Side-chain replacements in a minibinder against a tetratricopeptide repeat protein

The target is a bacterial tetratricopeptide repeat protein.

Target sequence: MKEYMNTQELAEYLGIDDKTVAGFFPPPPSFKLGEFEKYKKSDVDRWVDELNIEQAELKMISALDDLENAKLKLRDKEYEEATKLIKKSILYYAKDPNSHFVYGYILARLEKWTDSETELRKALKLNPKADWRDEAAYQITLCQKALGTFHAKNE

Starting binder: SEEEEKAEDSMELDEIEKAAEALKKKIDEGEKDEEVKEAVKILKKKARKLFRKYATDPDDSELFRKVASLLRMLFKLLKAISQ

In silico complex, binder last:
């Protein structure tokens, strides 16, 4: 592969069409050689790495919005839509303890007790000191009672 | 201490937010020169540092959510400058 590329060679290098390349923000770094626009391979590689980092950050930020919207749907007892939103949130920010707590809560409302307990325990593992930790523990107790696995000897 | 560190980061976040609002006003009024662009890039870099710091913290703080909201605004400002 050439160290210096024109626009067509850049699209081939990235494995995507020219229209998709033109739609990136920030655009691929370029320089002019006379009237020709050129791209240096090392600059493009660095740009791809930064795009990947920024996309991950934007997806995490979007996941926070999906979590808040899922809570609103849950409040209004729109469980199917709440489930769609919370699953999308977890997809892009899998380690957010709040999303696992909300998902577990939704699952308990849907009487999906095994899955609810799984998600609630995951939430507590991710953040044992969360403000909702007592509520999570209570919902786990409800799941256990429904499943017939509750043992009252614990403090 | 962790509480003292969060307070310092909260103060830095407030400073970044105030500066970002001032730059947003300039950009909305059509000031899109290189100086404004570089100022937004500096603020984005600072906000990303805080974002990364609290994204892996198991404590779900309002600080992280404020940083996320601010970082989103800074991304949008850079896109608006590039028109």
């Amino acid at each position: 592969m050439k160290e210096y590329m024109n626009t067509q060679e850049l699209a081939e290098y990235l494995g995507i069409d020219d229209k998709t390349v033109a739609g990136f923000f920030p655009p691929p770094p370029s320089f002019k050689l006379g009237e020709f626009e050129k791209y240096k391979k090392s600059d493009v590689d660095r740009w791809v790495d930064e795009l990947n980092i920024e996309q991950a950050e934007l997806k995490m930020i979007s996941a926070l919005d999906d979590l808040e919207n899922a809570k609103l749907k849950l409040r209004d007892k729109e469980y199917e839509e709440a489930t769609k939103l919370i699953k999308k949130s977890i997809l892009y920010y899998a380690k957010d303890p709040n999303s696992h707590f909300v998902y577990g809560y939704i699952l308990a409302r849907l009487e999906k007790w095994t899955d609810s307990e799984t998600e609630l325990r995951k939430a507590l593992k991710l953040n044992p000191k969360a403000d909702w930790r007592d509520e999570a523990a209570y919902q786990i107790t409800l799941c256990q009672k429904a499943l017939g696995t509750f043992h009252a000897k614990n403090e | 201490s962790e509480e003292e560190e969060k307070a310092e980061d909260s103060m830095e976040l407030d400073e970044i937010e105030k500066a970002a609002e001032a730059l947003k006003k300039k950009i909305d009024e059509g000031e899109k020169d290189e100086e404004v662009k570089e100022a937004v890039k500096i603020l984005k870099k600072k906000a990303r540092k805080l974002f990364r710091k609290y994204a892996t913290d198991p404590d779900d703080s309002e600080l992280f959510r404020k940083v996320a909201s601010l970082l989103r605004m800074l991304f949008k400002l850079l896109k608006a400058i590039s028109q």

All structures and binding effects here are computed predictions, and none has been measured.

1. Problem: Binder R52, in helix 2, forms a salt bridge with target E57. What does R52D do? Solution: It is expected to reduce affinity, so the starting design remains the incumbent, the best so far. No reliable binding arrangement emerges. Aspartate probably turns attraction to the glutamate into repulsion.

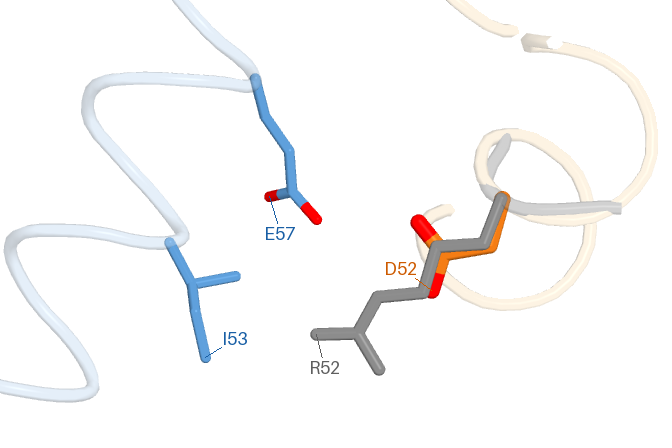
R52D overlaid on the earlier pose near target I53 and E57, with the old side chain gray, the new one orange and target residues blue. Here and below, any dashes link polar atoms that lie close in one sampled model; the discussion ignores those that don't recur across predictions.

2. Problem: Binder K44 pairs with target E54, loop residue D59 grazes target N127, and R72 in helix 3 bridges to target D65 while contacting I61 and hydrogen-bonding to its backbone. How does K44N+D59Q+R72F fare? Solution: The predicted effect is negative, and the new contacts are uncertain. Removing two salt-bridging side chains is a plausible cause, though no replacement is isolated.

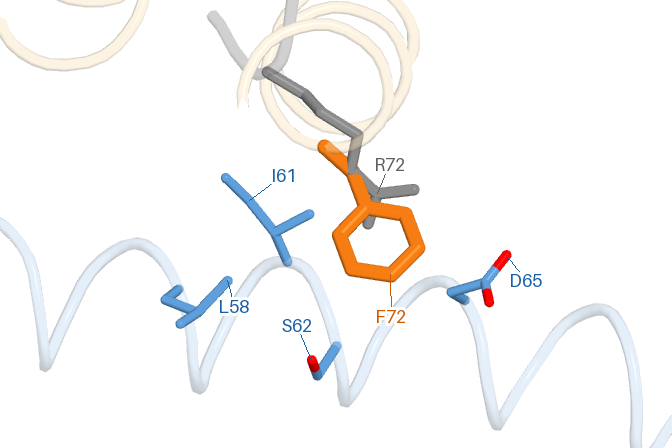
R72F with target L58, I61, S62 and D65.

3. Problem: Binder D59 lightly touches target N127, and L78 in helix 3 rests against target F25. What follows from D59Q+L78A? Solution: The pair is expected to enhance affinity greatly and becomes the incumbent. Q59 only brushes target N127 and K129. A78 still meets target F25, now joined by binder K37, K41 and I81. Alanine may let both helices close around that ring, but removing the loop's charge could also contribute.

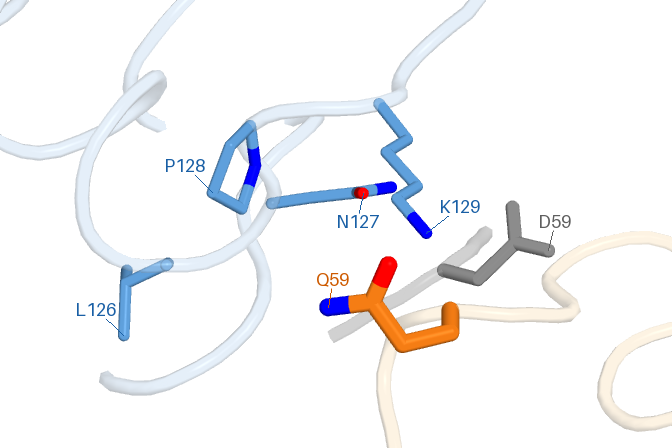
D59Q with target L126, N127, P128 and K129.

4. Problem: In helix 2, binder R48 forms salt bridges with target E50, E54 and E57, while F51 lies against target E57, M60 and I61. What about R48E+F51Y? Solution: This is predicted to destabilize the complex severely, and the binder cannot be placed reliably. Glutamate likely repels the acidic cluster, and the tyrosine hydroxyl may be costly to bury.

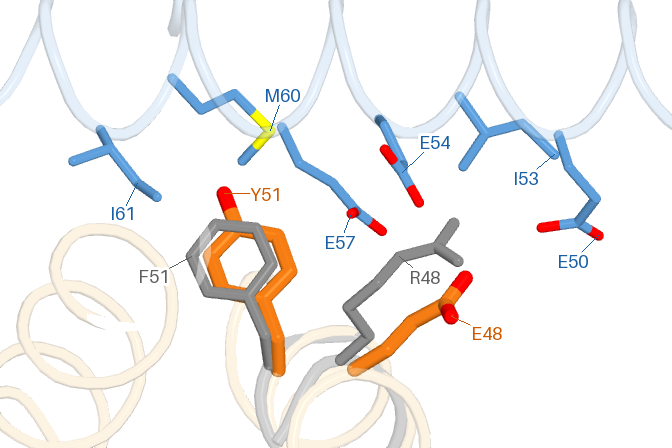
R48E+F51Y overlaid on the earlier pose, with target E50, I53, E54, E57, M60 and I61.

5. Problem: Binder P58, in the loop, grazes target N127, and R72 engages target I61 and D65. How does P58M+R72F compare? Solution: It is expected to reduce affinity. M58 finds no lasting partner. F72 lies against target L58, I61, S62 and D65, but cannot supply arginine's salt bridge or hydrogen bond. Broader packing may not repay the lost charge, and removing proline may loosen the loop.

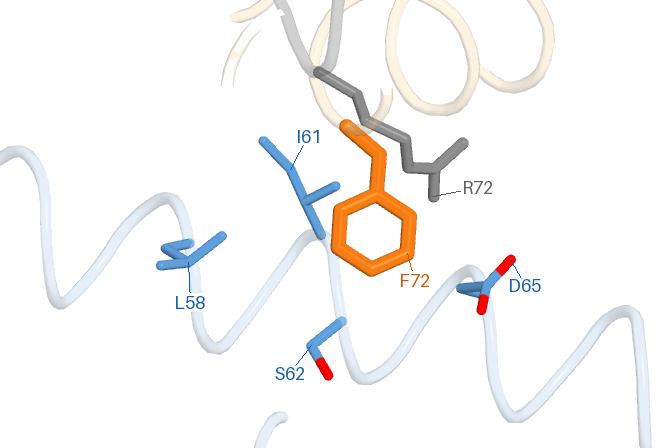
R72F beside target L58, I61, S62 and D65.

6. Problem: Binder A55 in helix 2 just reaches target M60 and Y93, as A68 in helix 3 does target I61 and L64. What does A55M+A68M do? Solution: The predicted effect is strongly negative. M55 meets target M60 and makes a backbone hydrogen bond to Y93, and M68 meets target L64. However, binder F51 loses target I61, and binder F64 loses target L64, suggesting that the added bulk displaces existing aromatic contacts.

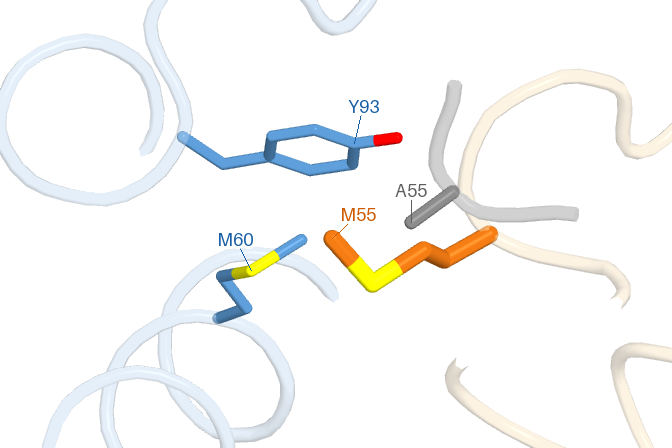
A55M with target M60 and Y93.

7. Problem: Binder loop residue D57 has no consistent target partner, while R72 holds target I61 and D65. What is the effect of D57K+R72K? Solution: It is predicted to stabilize the complex, and both replacements are kept. K72 retains the packing and salt bridge without the backbone hydrogen bond, which therefore seems dispensable. K57 remains unpartnered, but its charge may suit this acidic target face from a distance.

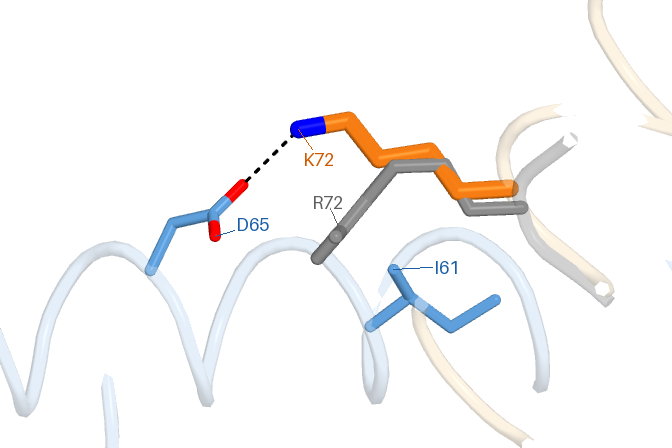
R72K with target I61 and D65.

8. Problem: Binder F75, in helix 3, covers target E54, L58 and I61. What happens with F75I? Solution: Predicted affinity is about the same, and the incumbent stays. I75 keeps target E54 and L58 but loses I61. Among other shifts, binder R52 loses its salt bridge, while binder L71 and K79 gain target E57 and F25, respectively. Gains and losses may cancel.

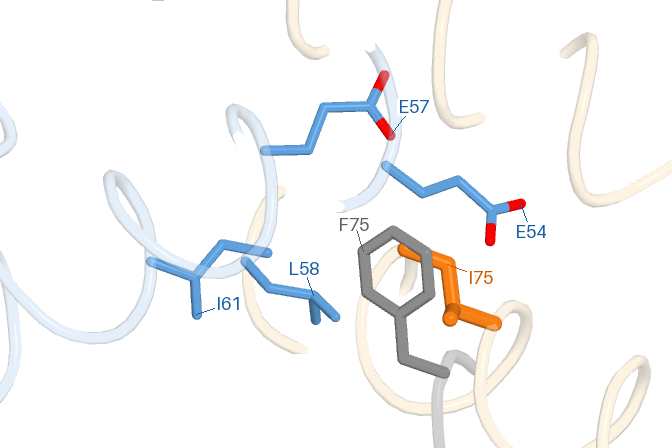
F75I with target E54, E57, L58 and I61.

9. Problem: Binder R48 pairs with target E50, E54 and E57, and F51 sits on target E57, M60 and I61. How does R48F+F51M fare? Solution: It is expected to reduce affinity sharply, with no dependable bound structure. Nonpolar bulk probably cannot replace charge opposite the glutamates, although losing the ring at binder position 51 may also matter.

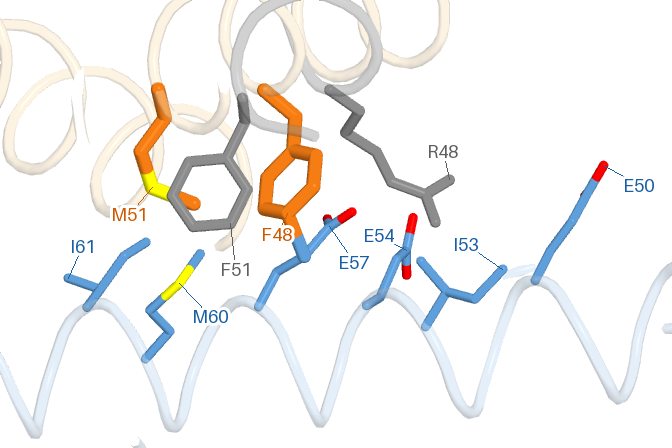
R48F+F51M overlaid on the earlier pose, with target E50, I53, E54, E57, M60 and I61.

10. Problem: In helix 2, binder K37 leans on target F25, and R52 bridges to target E57. What does K37L+R52L bring? Solution: The predicted effect is strongly negative, and the binding geometry is unresolved. Both replacements remove positive charge. The result fits a preference for arginine opposite target E57, as in step 1, but the share due to K37L is unknown.

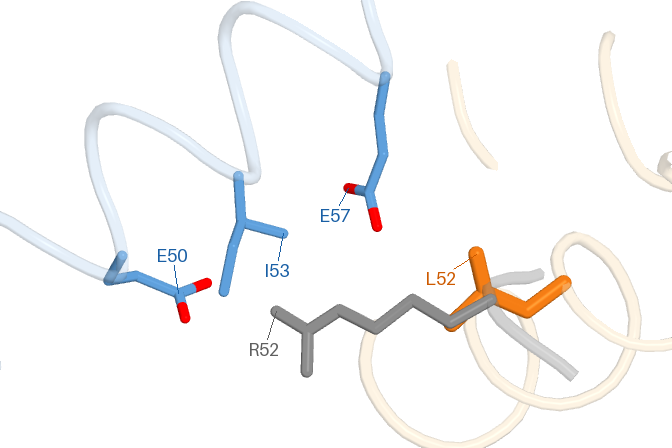
R52L with target E50, I53 and E57.

11. Problem: Binder A68 skims target I61 and L64, and A78 contacts target F25. What follows from A68I+A78V? Solution: The pair is predicted to destabilize the complex. I68 packs against target M60, I61 and L64, but V78 and binder K37 lose target F25, and binder K44 loses its bridge to target E54. Despite some new contacts elsewhere, the branched side chains may shift the helices into a poorer fit.

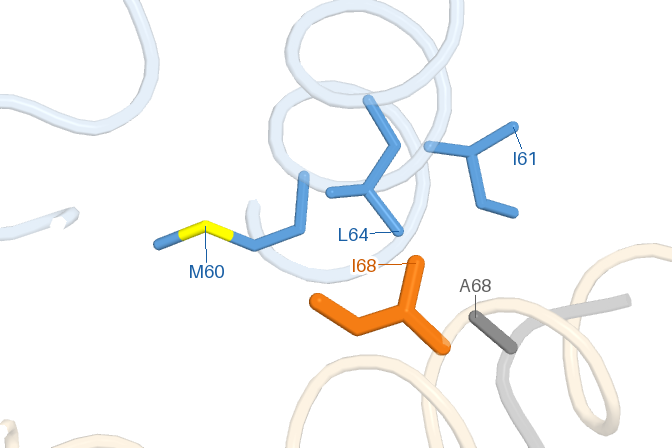
A68I with target M60, I61 and L64.

12. Problem: Binder R52 pairs with target E57, and F75 contacts target E54, L58 and I61. What about R52I+F75Y? Solution: This is expected to reduce affinity. I52 hardly reaches target E57, while Y75 hydrogen-bonds to it and still meets target E54 and L58. The new hydrogen bond may not compensate for removing positive charge here.

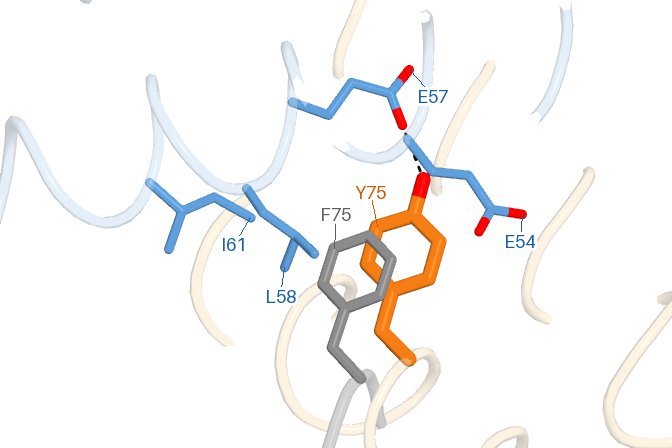
F75Y with target E54, E57, L58 and I61.

13. Problem: Binder T56, at the end of helix 2, makes no persistent target contact. What does T56E do? Solution: It is expected to enhance affinity and joins the incumbent. E56 forms a salt bridge with target K95, and binder S82 gains packing against target F25. The longer, acidic side chain probably helps by reaching a previously unused positive charge.

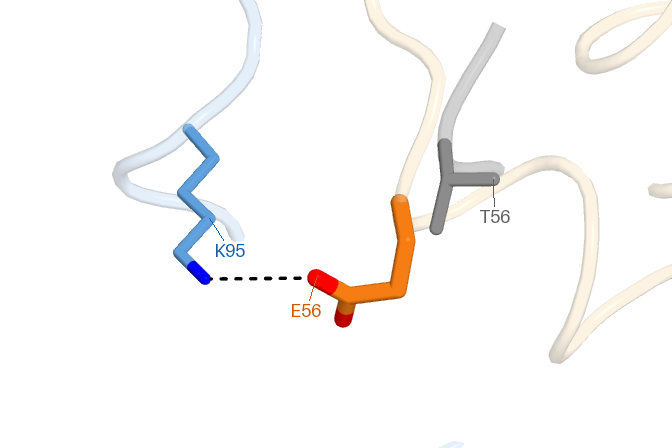
T56E with target K95.

14. Problem: Along helix 3, binder S61 brushes target N98 and N127, F75 covers target E54, L58 and I61, and S82 meets target F25. How does S61P+F75I+S82H compare? Solution: The predicted effect is neutral, so none is kept. P61 and H82 retain their predecessors' partners, while I75 loses target I61. As in step 8, binder R52 loses its bridge and L71 reaches target E57, possibly an even trade.

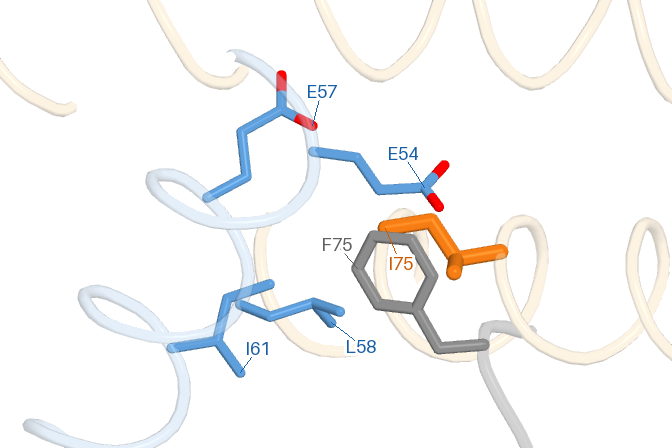
F75I beside target E54, E57, L58 and I61.

15. Problem: Binder V40, in helix 2, has no regular target contact, and S82 touches target F25. What results from V40I+S82H? Solution: Expected affinity is essentially unchanged, and the incumbent stands. I40 gains no partner and H82 keeps target F25. Binder K44 loses its salt bridge and I81 its contact with target F25. The contacts do not explain why these losses are tolerated.

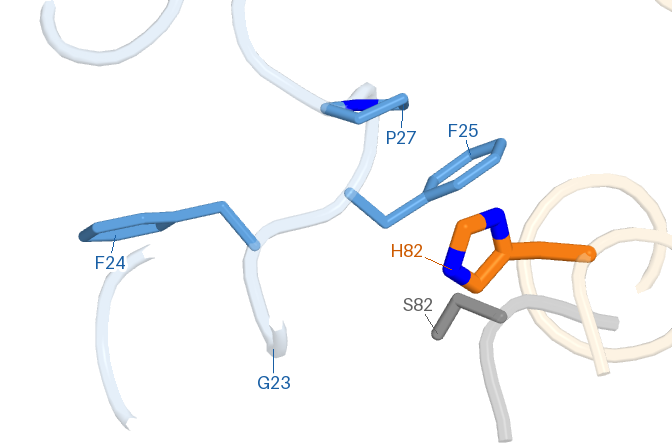
S82H with target G23, F24, F25 and P27.

16. Problem: Binder A19, in helix 1, lacks a stable target contact, while F75 meets target E54, L58 and I61. What does A19L+F75I do? Solution: Predicted stability stays about level, and neither is carried forward. L19 does not engage the target, and I75 again keeps target E54 and L58. Isoleucine appears tolerated here without offering an advantage.

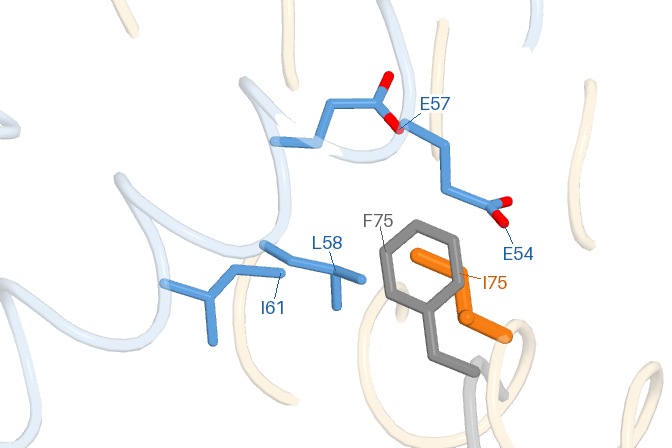
F75I near target E54, E57, L58 and I61.

17. Problem: Binder K37 now only grazes target F25. In helix 3, binder V67 has no lasting target partner and L71 rests on target I61. How does K37R+V67A+L71Y fare? Solution: It is predicted to stabilize the complex and becomes the incumbent. R37 and A67 make no sustained target contact. Y71 keeps target I61 and both packs against and hydrogen-bonds to target E54 and E57. Binder F64, A68 and F75 gain target M60, I61 and F25, respectively, although binder A55, E56 and F75 lose their links to target Y93, K95 and I61. Tyrosine plausibly suits this boundary between nonpolar and acidic surfaces, but its contribution is not isolated.

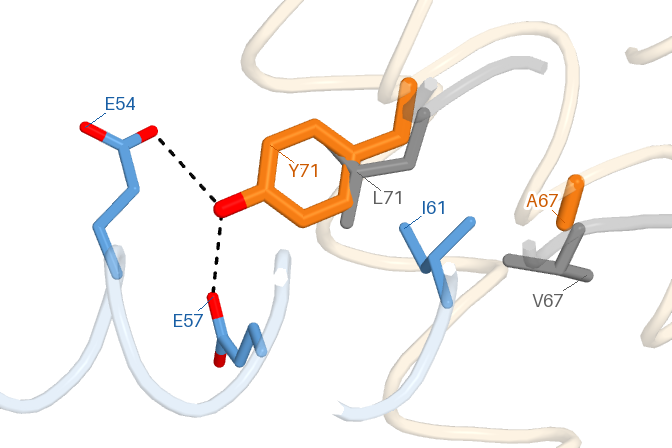
L71Y+V67A with target E54, E57 and I61.

The best design overall comes from step 17. It carries K37R+T56E+D57K+D59Q+V67A+L71Y+R72K+L78A and is predicted to bind far better than the start.

Final binder: SEEEEKAEDSMELDEIEKAAEALKKKIDEGEKDEEVREAVKILKKKARKLFRKYAEKPQDSELFRKAASLYKMLFKLAKAISQ

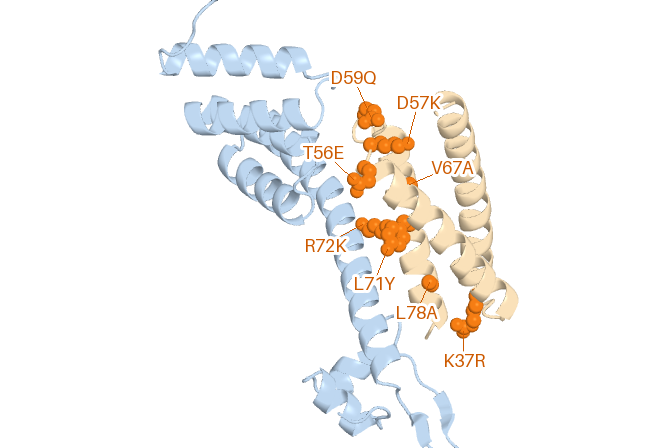
The final complex, with the target pale blue, the binder pale orange and side chains that differ from the start as orange spheres.

The predictions favor a binder whose helices 2 and 3 combine positive charges with a nonpolar center. Binder K44, R48, R52, R65 and K72 pair with the acidic stripe of target E54, E57, D65 and E68. Either lysine or arginine serves at binder position 72. Binder F51, F64 and F75 together cover target L58, M60, I61, L64 and Y93, with isoleucine tolerated at 75. The favored combinations also include tyrosine at binder position 71, reaching the glutamates, and alanine at 78, beside target F25. Glutamate at binder position 56 is favored on its own, although its salt bridge is absent from the final model.

The predictions argue against reversing the charge at binder position 52. With less certainty, because the replacements come in groups, they also disfavor removing positive charge at 48, 52 or 72, replacing F51, and enlarging the alanines at 55, 68 and 78, where local gains can cost neighboring contacts.